Client: The target is a RiboL-PSP-HEPN domain-containing protein from Rhodobacterales, possibly just one domain: MLPVLKQMMMVNVQQEATILAGFEVNYSKTDEHPSGADRLFKVMMRFEFSLKEIGYCQTARNQNAEVDWDRFANESLGVPFFDAIKAAGDVNVLLQTPPKRQIVDGQGYLNWEQVGAVSNIQELIGSLRRVRNNLFHGGKSGDPDKDRNDELVGNALSLIDAILQHDHDLRMMFEGNY

My starting antibody Fv is: VH: EVQLVESGGGLIQPGGSLRLSCVVSGFKLSQKFLSWIRQAPGKGLEWVSVILQSGRKFYADSVKGRFTISRDSSQNTLYLQMNSLRAEDTAVYYCARLTGDDSAWGQGTLVTVSS VL: DIQMTQSPSPLSASVGDRVTITCQASQDISKRLNWYQQKPGKAPKLLIHDASSLEAGVPSRFSGSGSGTDFTFTISSLQPEDIATYYCQQYRTFSFTFGGGTKVEIK

In silico complex, binder last:
Amino acid sequence: MLPVLKQMMMVNVQQEATILAGFEVNYSKTDEHPSGADRLFKVMMRFEFSLKEIGYCQTARNQNAEVDWDRFANESLGVPFFDAIKAAGDVNVLLQTPPKRQIVDGQGYLNWEQVGAVSNIQELIGSLRRVRNNLFHGGKSGDPDKDRNDELVGNALSLIDAILQHDHDLRMMFEGNY
Amino acid sequence: EVQLVESGGGLIQPGGSLRLSCVVSGFKLSQKFLSWIRQAPGKGLEWVSVILQSGRKFYADSVKGRFTISRDSSQNTLYLQMNSLRAEDTAVYYCARLTGDDSAWGQGTLVTVSS
Amino acid sequence: DIQMTQSPSPLSASVGDRVTITCQASQDISKRLNWYQQKPGKAPKLLIHDASSLEAGVPSRFSGSGSGTDFTFTISSLQPEDIATYYCQQYRTFSFTFGGGTKVEIK
């Protein structure tokens, strides 16, 4: 290989790596996420896809499809499921100390608002969605309370597992054997 | 109370066509999917087809290309269009829920394919 | 498609006997298995879902066990009203395959 051609190949490879990388980023701040967060993201992608496939979808702005979470909570789960999940004790963190809301306060700063104990199935589903949203939108980057965040993710996964045991159509679609 | 009522069965010659209907009450087809199952006289149960709420469809190999499942959500009715009928398609046809504890079956409708 | 192999077929037993029916899947179906009872001229009736969960109103003499590929259905003390054909059915895949059936008769 001619020396000039070898140098040109090395320059092209380095230029593509610089373009693809874009920036020098300290990803350790993202890597400090709760245990099970990567699993929760994968699980939530299957879960939401499956909910739409079995008919729990609604029209959002510009005819965009989104999950109809309230109809799912009311029609598939309801009060009997809510009572059973409380009695089982597997999701007590989601029930009693649900994830906080990230807000912009009256001074324009990011802040966190406490959310009271969950009292119905719609609120429990809302807490599940908020665990994912708080993680995905970066609200938990570098959060020192890893133990609480691990509990929230663990409870979210436990809730999804219980839902999949309860709704057989959803479970079949979630498992992906098609 | 969940009720499934099949209709449209009858006597038909080989190569003919027939459309079965299953009228659903007690739940909406927009909420739950439903299968067609058949049972030839003196024989076992054979799953035939299912349609999901998204419109995704599945068929047994024995009926692919000849049978078409469909639904009309406004009438809460499941259909099975059967074309190119053969003697081995002779059976009682049921509509049913087959997933876990949410079981429901219709009474069946007889299809006889004979010269 | 998942093949479901059911045995024995047929089966004769006396009132009070323990009856065992087996069902083997050609691949892993976890616990996604139903057991049905069908009497002549009637639609099947669900007895057991998820391999071992007894339906409401079904007598406790009926039971099921197993996971993966090997499943067992048991009638602990056969009664005259248990004369029927019994079927297993998988719901791991959207093909919902049935076993061939076991006709249970009283001697």
């Amino acid at each position: 290989m001619l020396p000039v051609l070898k140098q040109m190949m090395m320059v092209n490879v380095q230029q593509e790596a610089t373009i693809l990388a874009g920036f020098e980023v300290n990803y350790s701040k993202t890597d400090e996420h709760p245990s099970g967060a990567d699993r929760l993201f994968k699980v939530m992608m299957r879960f939401e896809f499956s909910l739409k496939e079995i008919g729990y979808c609604q029209t959002a702005r510009n005819q965009n499809a989104e999950v109809d979470w309230d109809r799912f909570a009311n029609e598939s789960l309801g009060v009997p499921f809510f009572d059973a999940i409380k009695a089982a004790g597997d999701v007590n963190v989601l029930l009693q100390t649900p994830p906080k809301r990230q807000i912009v306060d009256g001074q324009g700063y990011l802040n966190w608002e406490q959310v009271g104990a969950v009292s119905n199935i719609q609120e429990l589903i809302g807490s599940l969605r908020r665990v994912r949203n708080n993680l995905f939108h970066g609200g938990k980057s570098g959060d020192p309370d890893k133990d609480r965040n691990d509990e929230l993710v663990g409870n979210a996964l436990s809730l999804i597992d219980a839902i999949l045991q309860h709704d057989h159509d959803l479970r079949m679609m979630f498992e992906g054997n098609y | 109370e969940v009720q499934l009522v099949e209709s449209g069965g009858g006597l038909i010659q080989p190569g003919g066509s027939l459309r079965l209907s299953c009228v659903v009450s007690g739940f909406k087809l927009s909420q739950k999917f439903l299968s067609w199952i058949r049972q030839a006289p003196g024989k076992g149960l054979e799953w035939v087809s299912v349609i999901l709420q998204s419109g995704r469809k599945f068929y047994a190999d024995s009926v692919k290309g000849r049978f078409t499942i469909s639904r009309d959500s406004s009438q809460n009715t499941l259909y099975l269009q059967m074309n190119s009928l053969r003697a081995e398609d002779t059976a009682v046809y049921y509509c049913a829920r087959l997933t876990g504890d949410d079981s429901a079956w219709g009474q069946g409708t007889l299809v006889t394919v004979s010269s | 498609d998942i093949q479901m192999t059911q045995s024995p077929s047929p089966l004769s037993a006396s009132v009070g006997d323990r009856v065992t029916i087996t069902c083997q899947a050609s691949q892993d179906i976890s616990k996604r298995l139903n057991w049905y009872q069908q009497k002549p001229g009637k639609a099947p009736k669900l007895l057991i879902h998820d391999a071992s969960s007894l339906e409401a109103g079904v007598p406790s003499r009926f039971s099921g066990s197993g996971s993966g590929t090997d499943f067992t259905f048991t009638i602990s003390s056969l009664q005259p009203e248990d004369i029927a054909t019994y079927y297993c059915q998988q719901y791991r895949t959207f093909s919902f395959t049935f076993g061939g059936g076991t006709k249970v008769e009283i001697k």

What is the site like?

Consultant: It is mostly helical, with acidic Glu53, Glu75, Asp169 and Glu175 around hydrophobic Ile54, Met172, Met173 and Tyr178. Antibody residues are labelled heavy or light and numbered sequentially along each chain; unlabelled residues are the target's. All structures and binding outcomes here are predictions, with no measured affinities behind them.

Client: As a first step, do aspartate in place of heavy Thr99 and phenylalanine in place of light Arg92 weaken binding?

Consultant: Yes, the prediction is weaker. Heavy Thr99 in CDR-H3 hydrogen-bonds to Asp169; aspartate bonds to its backbone but brings like charges together. Light position 92 in CDR-L3 trades a Glu175 salt bridge for packing on Asn177. Either mutation could be responsible.

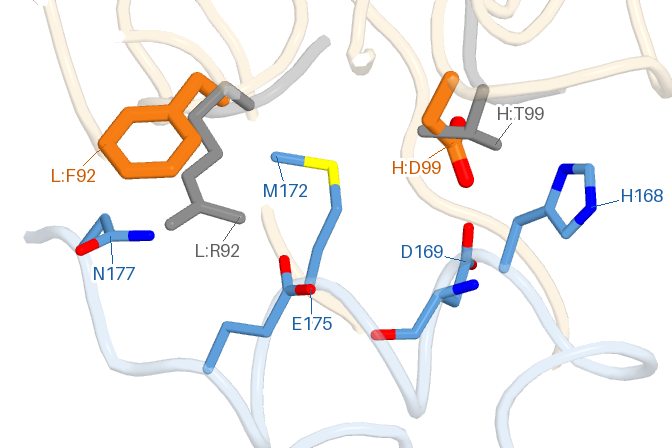
Heavy Asp99 and light Phe92 near Asp169, Glu175 and Asn177, with old side chains gray, new ones orange and target residues blue. These views use one predicted model apiece and draw its polar contacts as dashes; only those that persist from model to model count as bonds in the text.

Client: Which way does affinity move with glycine in place of light Arg92?

Consultant: Downward, in the model. The Glu175 salt bridge disappears, and glycine only grazes Asn177. Both steps suggest a positive charge helps here, so the starting design stays.

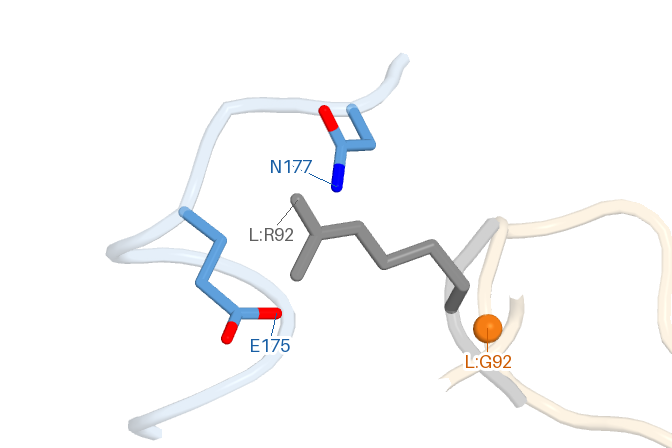
Glycine in place of light Arg92, with Glu175 and Asn177.

Client: Characterise the effect of proline in place of heavy Asp101.

Consultant: Favourable: predicted binding improves. This CDR-H3 aspartate hardly reaches His168, whereas proline packs against it. Heavy Phe33 also gains contacts with Ile54 and Asp169. Proline may stiffen the loop while removing a negative charge near an acidic surface. This becomes the best design so far.

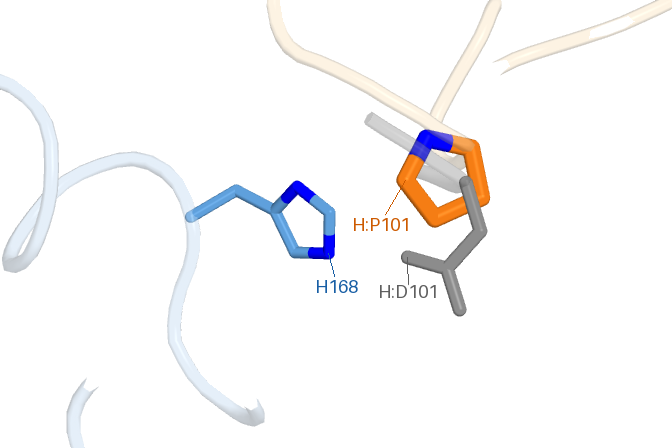
Proline in place of heavy Asp101, beside His168.

Client: Does valine in place of heavy Gln53 damage the interface?

Consultant: Yes, binding is expected to suffer. Both side chains at this CDR-H2 position rest on Ile54 and Gly55, but heavy Phe33 loses its new contacts. Perhaps the branched valine shifts the local fit. Glutamine stays.

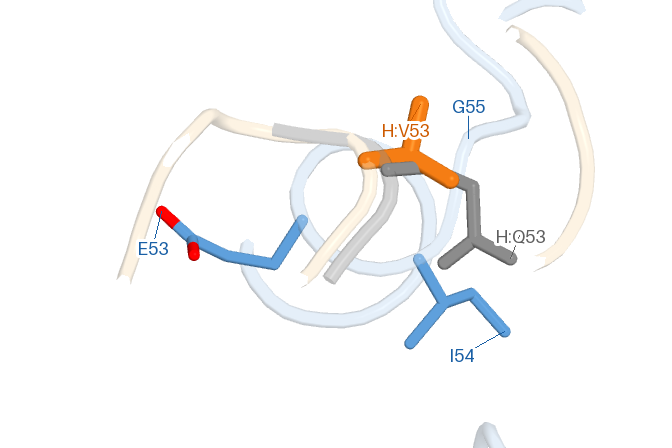
Valine in place of heavy Gln53, with Glu53, Ile54 and Gly55.

Client: What would you anticipate from glutamate in place of heavy Arg56?

Consultant: A predicted decline. This CDR-H2 arginine forms a salt bridge with Glu53. Glutamate, probably repelled, finds no lasting contact, and heavy Phe58 leaves Tyr178. Arginine stays.

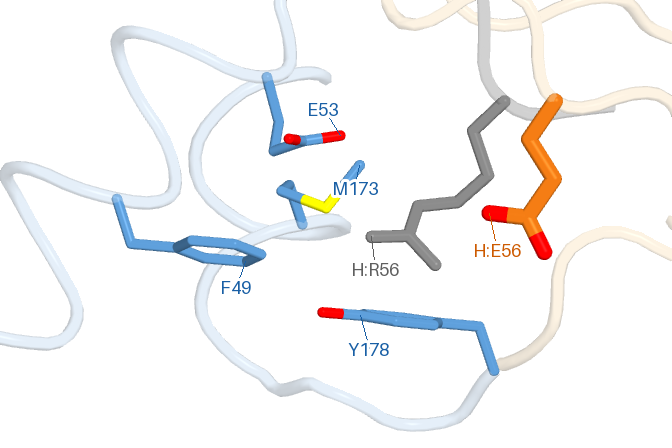
Glutamate in place of heavy Arg56, with Glu53, Met173 and Tyr178.

Client: Does lysine in place of heavy Phe33 make a weaker binder?

Consultant: Yes, far weaker in the prediction. The CDR-H1 ring packs on Ile54 and Asp169. Lysine replaces that packing with a salt bridge to Asp169, while heavy Arg97 loses its own. The two cations may compete for one partner, so phenylalanine stays.

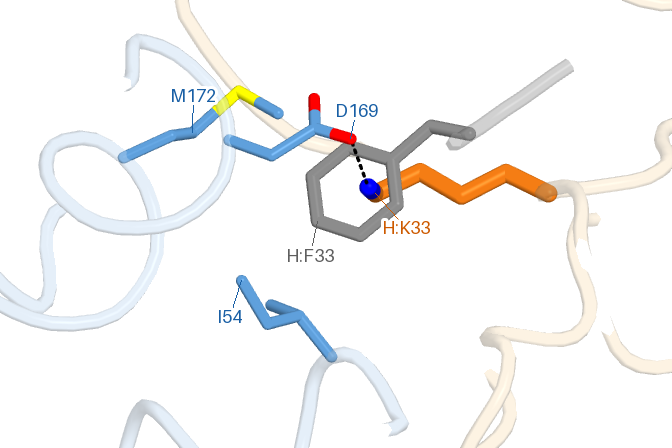
Lysine in place of heavy Phe33, with Ile54, Asp169 and Met172.

Client: Where does affinity go with proline in place of heavy Gly100?

Consultant: Upward, as computed. Glycine only brushes His168; proline packs on it and plausibly steadies CDR-H3 further. Heavy Gln53 regains an earlier hydrogen bond to the Ile54 backbone, though heavy Gln31 loses one to Glu75 and heavy Phe33 sheds some contacts. The best design so far now carries both prolines.

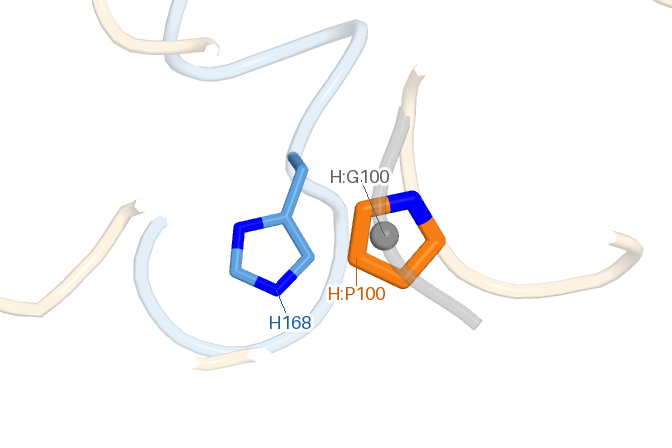
Proline in place of heavy Gly100 beside His168, with the old binder laid onto the new pose.

Client: How would you characterise aspartate in place of light Phe94, with serine in place of light Phe96?

Consultant: Strongly unfavourable for predicted binding. Both CDR-L3 rings lie on Met172, and light Phe94 also covers Met173 and Tyr178. The variant cannot be placed reliably on the target. Small polar side chains presumably suit this greasy patch poorly, though their effects cannot be separated. Both rings stay.

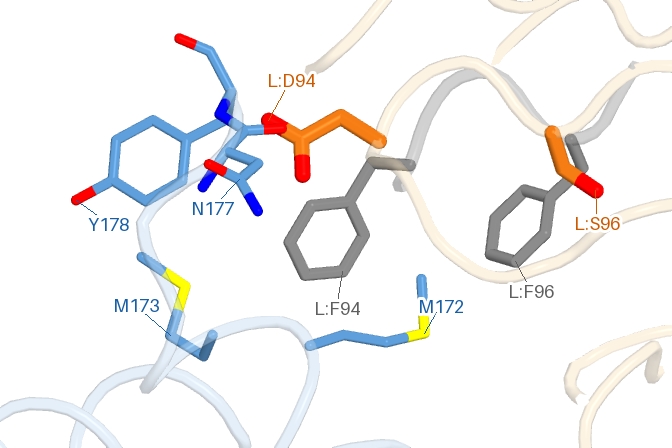
Light Asp94 and Ser96 near Met172, Met173 and Tyr178, with the variant laid onto the earlier design's pose.

Client: Would histidine in place of light Phe94 harm the interface?

Consultant: Yes, modelled binding suffers. Histidine keeps both methionine contacts but loses Tyr178. A smaller, more polar ring seems to cover the patch less well, so it is dropped.

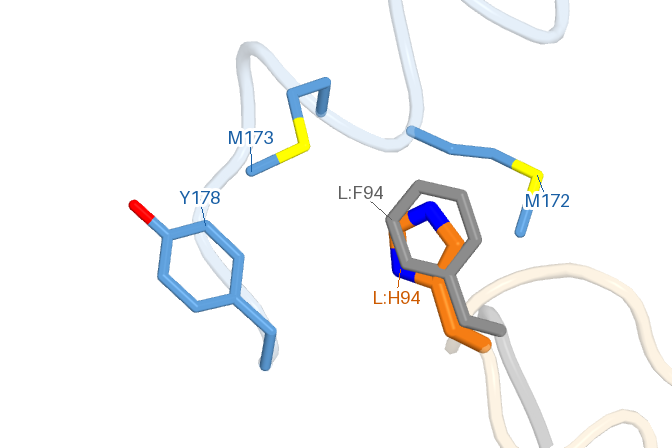
Histidine in place of light Phe94, with Met172, Met173 and Tyr178.

Client: What do you expect from tyrosine in place of both heavy Arg56 and light Phe94?

Consultant: A large predicted decline. Heavy Tyr56 gives up the Glu53 salt bridge and scarcely meets the target. Light Tyr94 still packs on Met172 and Tyr178, but hydrogen-bonds to the Met173 backbone instead of packing there. The lost bridge is a plausible cause, though neither mutation is isolated. Neither is kept.

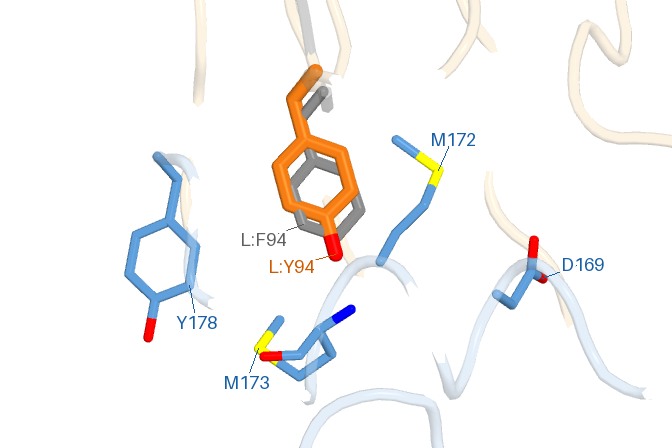
Tyrosine in place of light Phe94, with Met172, Met173 and Tyr178.

Client: Is binding weaker with lysine in place of heavy Arg97 and tyrosine in place of light Phe94?

Consultant: Yes, it is predicted to be much weaker. Lysine preserves the CDR-H3 salt bridge to Asp169, and tyrosine keeps all three packing partners while adding the Met173 backbone bond. Heavy Thr99 leaves His168 and heavy Ser54 loses a bond to Glu53, but the contacts hardly explain so large a fall. Light Tyr94 is suspect, appearing in both steps, yet is never tested alone. Both mutations are dropped.

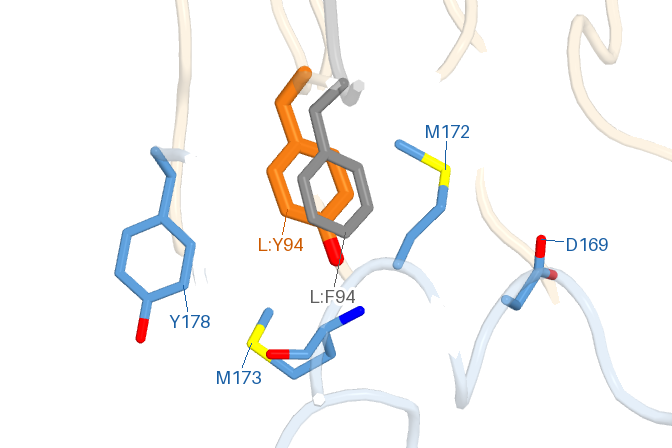
Tyrosine in place of light Phe94, with Asp169, Met172, Met173 and Tyr178.

Client: Which direction does affinity take with arginine in place of heavy Gln31 and asparagine in place of light Asp50?

Consultant: Upward, by prediction. In CDR-H1, heavy Gln31 by now hydrogen-bonds to Arg71. Arginine instead packs on Glu75 and forms a salt bridge with it, despite the like charge of Arg71 nearby. In CDR-L2, light Asp50 skims His168, while asparagine has no stable contact. Both mutations make the binder more positive, which may suit this acidic site, but neither earns credit alone. Both join the best design so far.

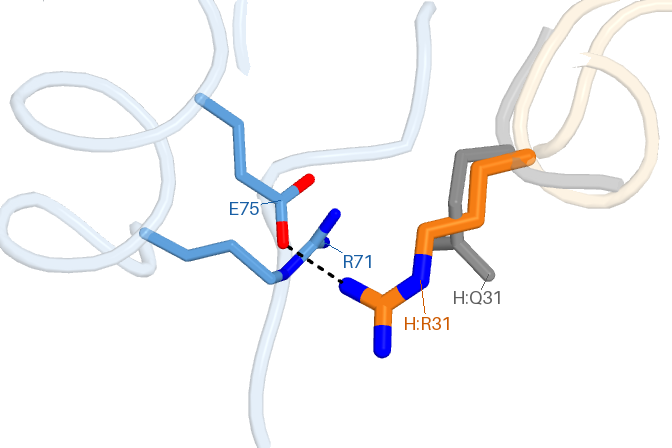
Arginine in place of heavy Gln31, with Arg71 and Glu75.

Client: Describe the effect of alanine in place of heavy Phe33.

Consultant: Unfavourable: computed binding falls. Alanine barely reaches Asp169, where the ring packs, and heavy Gln53 loses hold of Ile54. Taken with the lysine step, this suggests the ring's packing matters, and it stays.

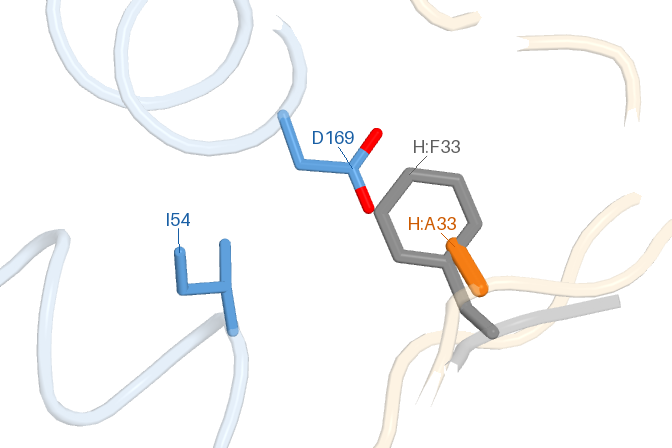
Alanine in place of heavy Phe33, with Ile54 and Asp169.

Client: Does arginine in place of heavy Leu52 hurt the interface?

Consultant: Yes, predicted binding suffers badly. This CDR-H2 leucine only lightly touches Glu53 and Met173, yet with arginine no dependable binding arrangement emerges. Leucine may support the loop's shape, and it is retained.

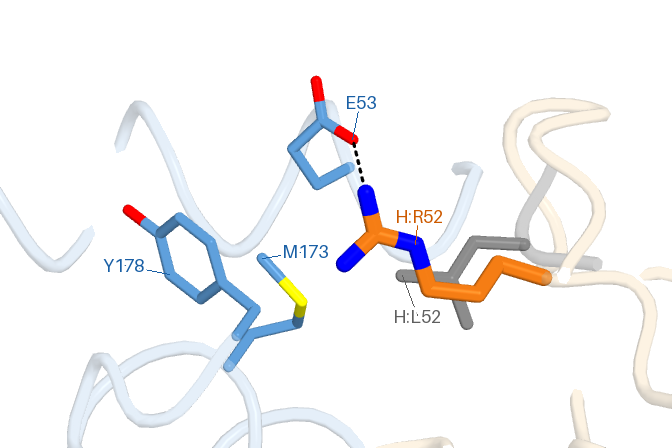
Arginine in place of heavy Leu52, with Glu53, Met173 and Tyr178.

Client: And what would you anticipate from asparagine in place of heavy Leu52?

Consultant: A large predicted decline. Asparagine makes the same faint contacts, and heavy Gln53 slips off Gly55, which explains little. Since both polar replacements fare badly, a hydrophobic side chain is probably needed.

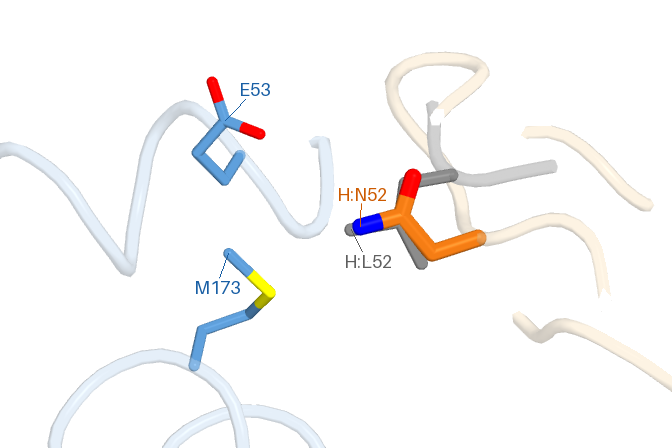
Asparagine in place of heavy Leu52, with Glu53 and Met173.

Client: Which design is best overall?

Consultant: The one with heavy Arg31, Pro100 and Pro101, plus light Asn50. It is predicted to bind far better than the start, with a confidently modelled interface: VH: EVQLVESGGGLIQPGGSLRLSCVVSGFKLSRKFLSWIRQAPGKGLEWVSVILQSGRKFYADSVKGRFTISRDSSQNTLYLQMNSLRAEDTAVYYCARLTPPDSAWGQGTLVTVSS VL: DIQMTQSPSPLSASVGDRVTITCQASQDISKRLNWYQQKPGKAPKLLIHNASSLEAGVPSRFSGSGSGTDFTFTISSLQPEDIATYYCQQYRTFSFTFGGGTKVEIK

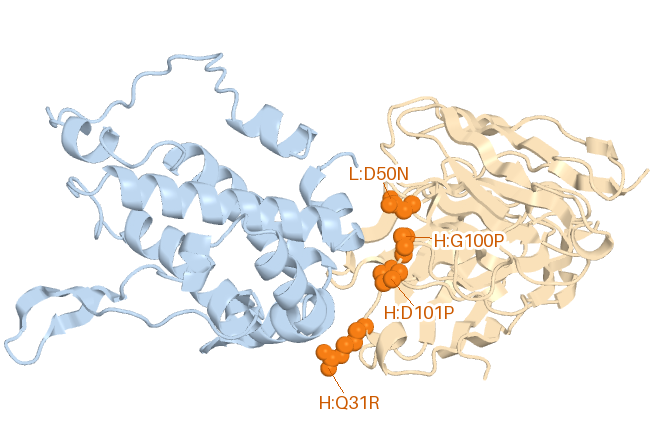
The final complex, with the target pale blue, the binder pale orange and side chains differing from the start as orange spheres.

Client: So what does this target want?

Consultant: The predictions favour positive charges facing its acids: heavy Arg31 at Glu75, heavy Arg56 at Glu53, heavy Arg97 at Asp169 and light Arg32 at Glu175. Light Arg92 is also preferred, although its salt bridge is absent from the final model.

They favour phenylalanines at light 94 and 96 over the methionine patch and at heavy 33 against Asp169. Prolines suit heavy 100 and 101 near His168, and CDR-H2 does best with heavy Leu52 and Gln53.

They disfavour acids facing Glu53 or Asp169, and smaller or polar replacements for the rings and heavy Leu52. Even a new salt bridge can accompany weaker predicted binding when it displaces packing.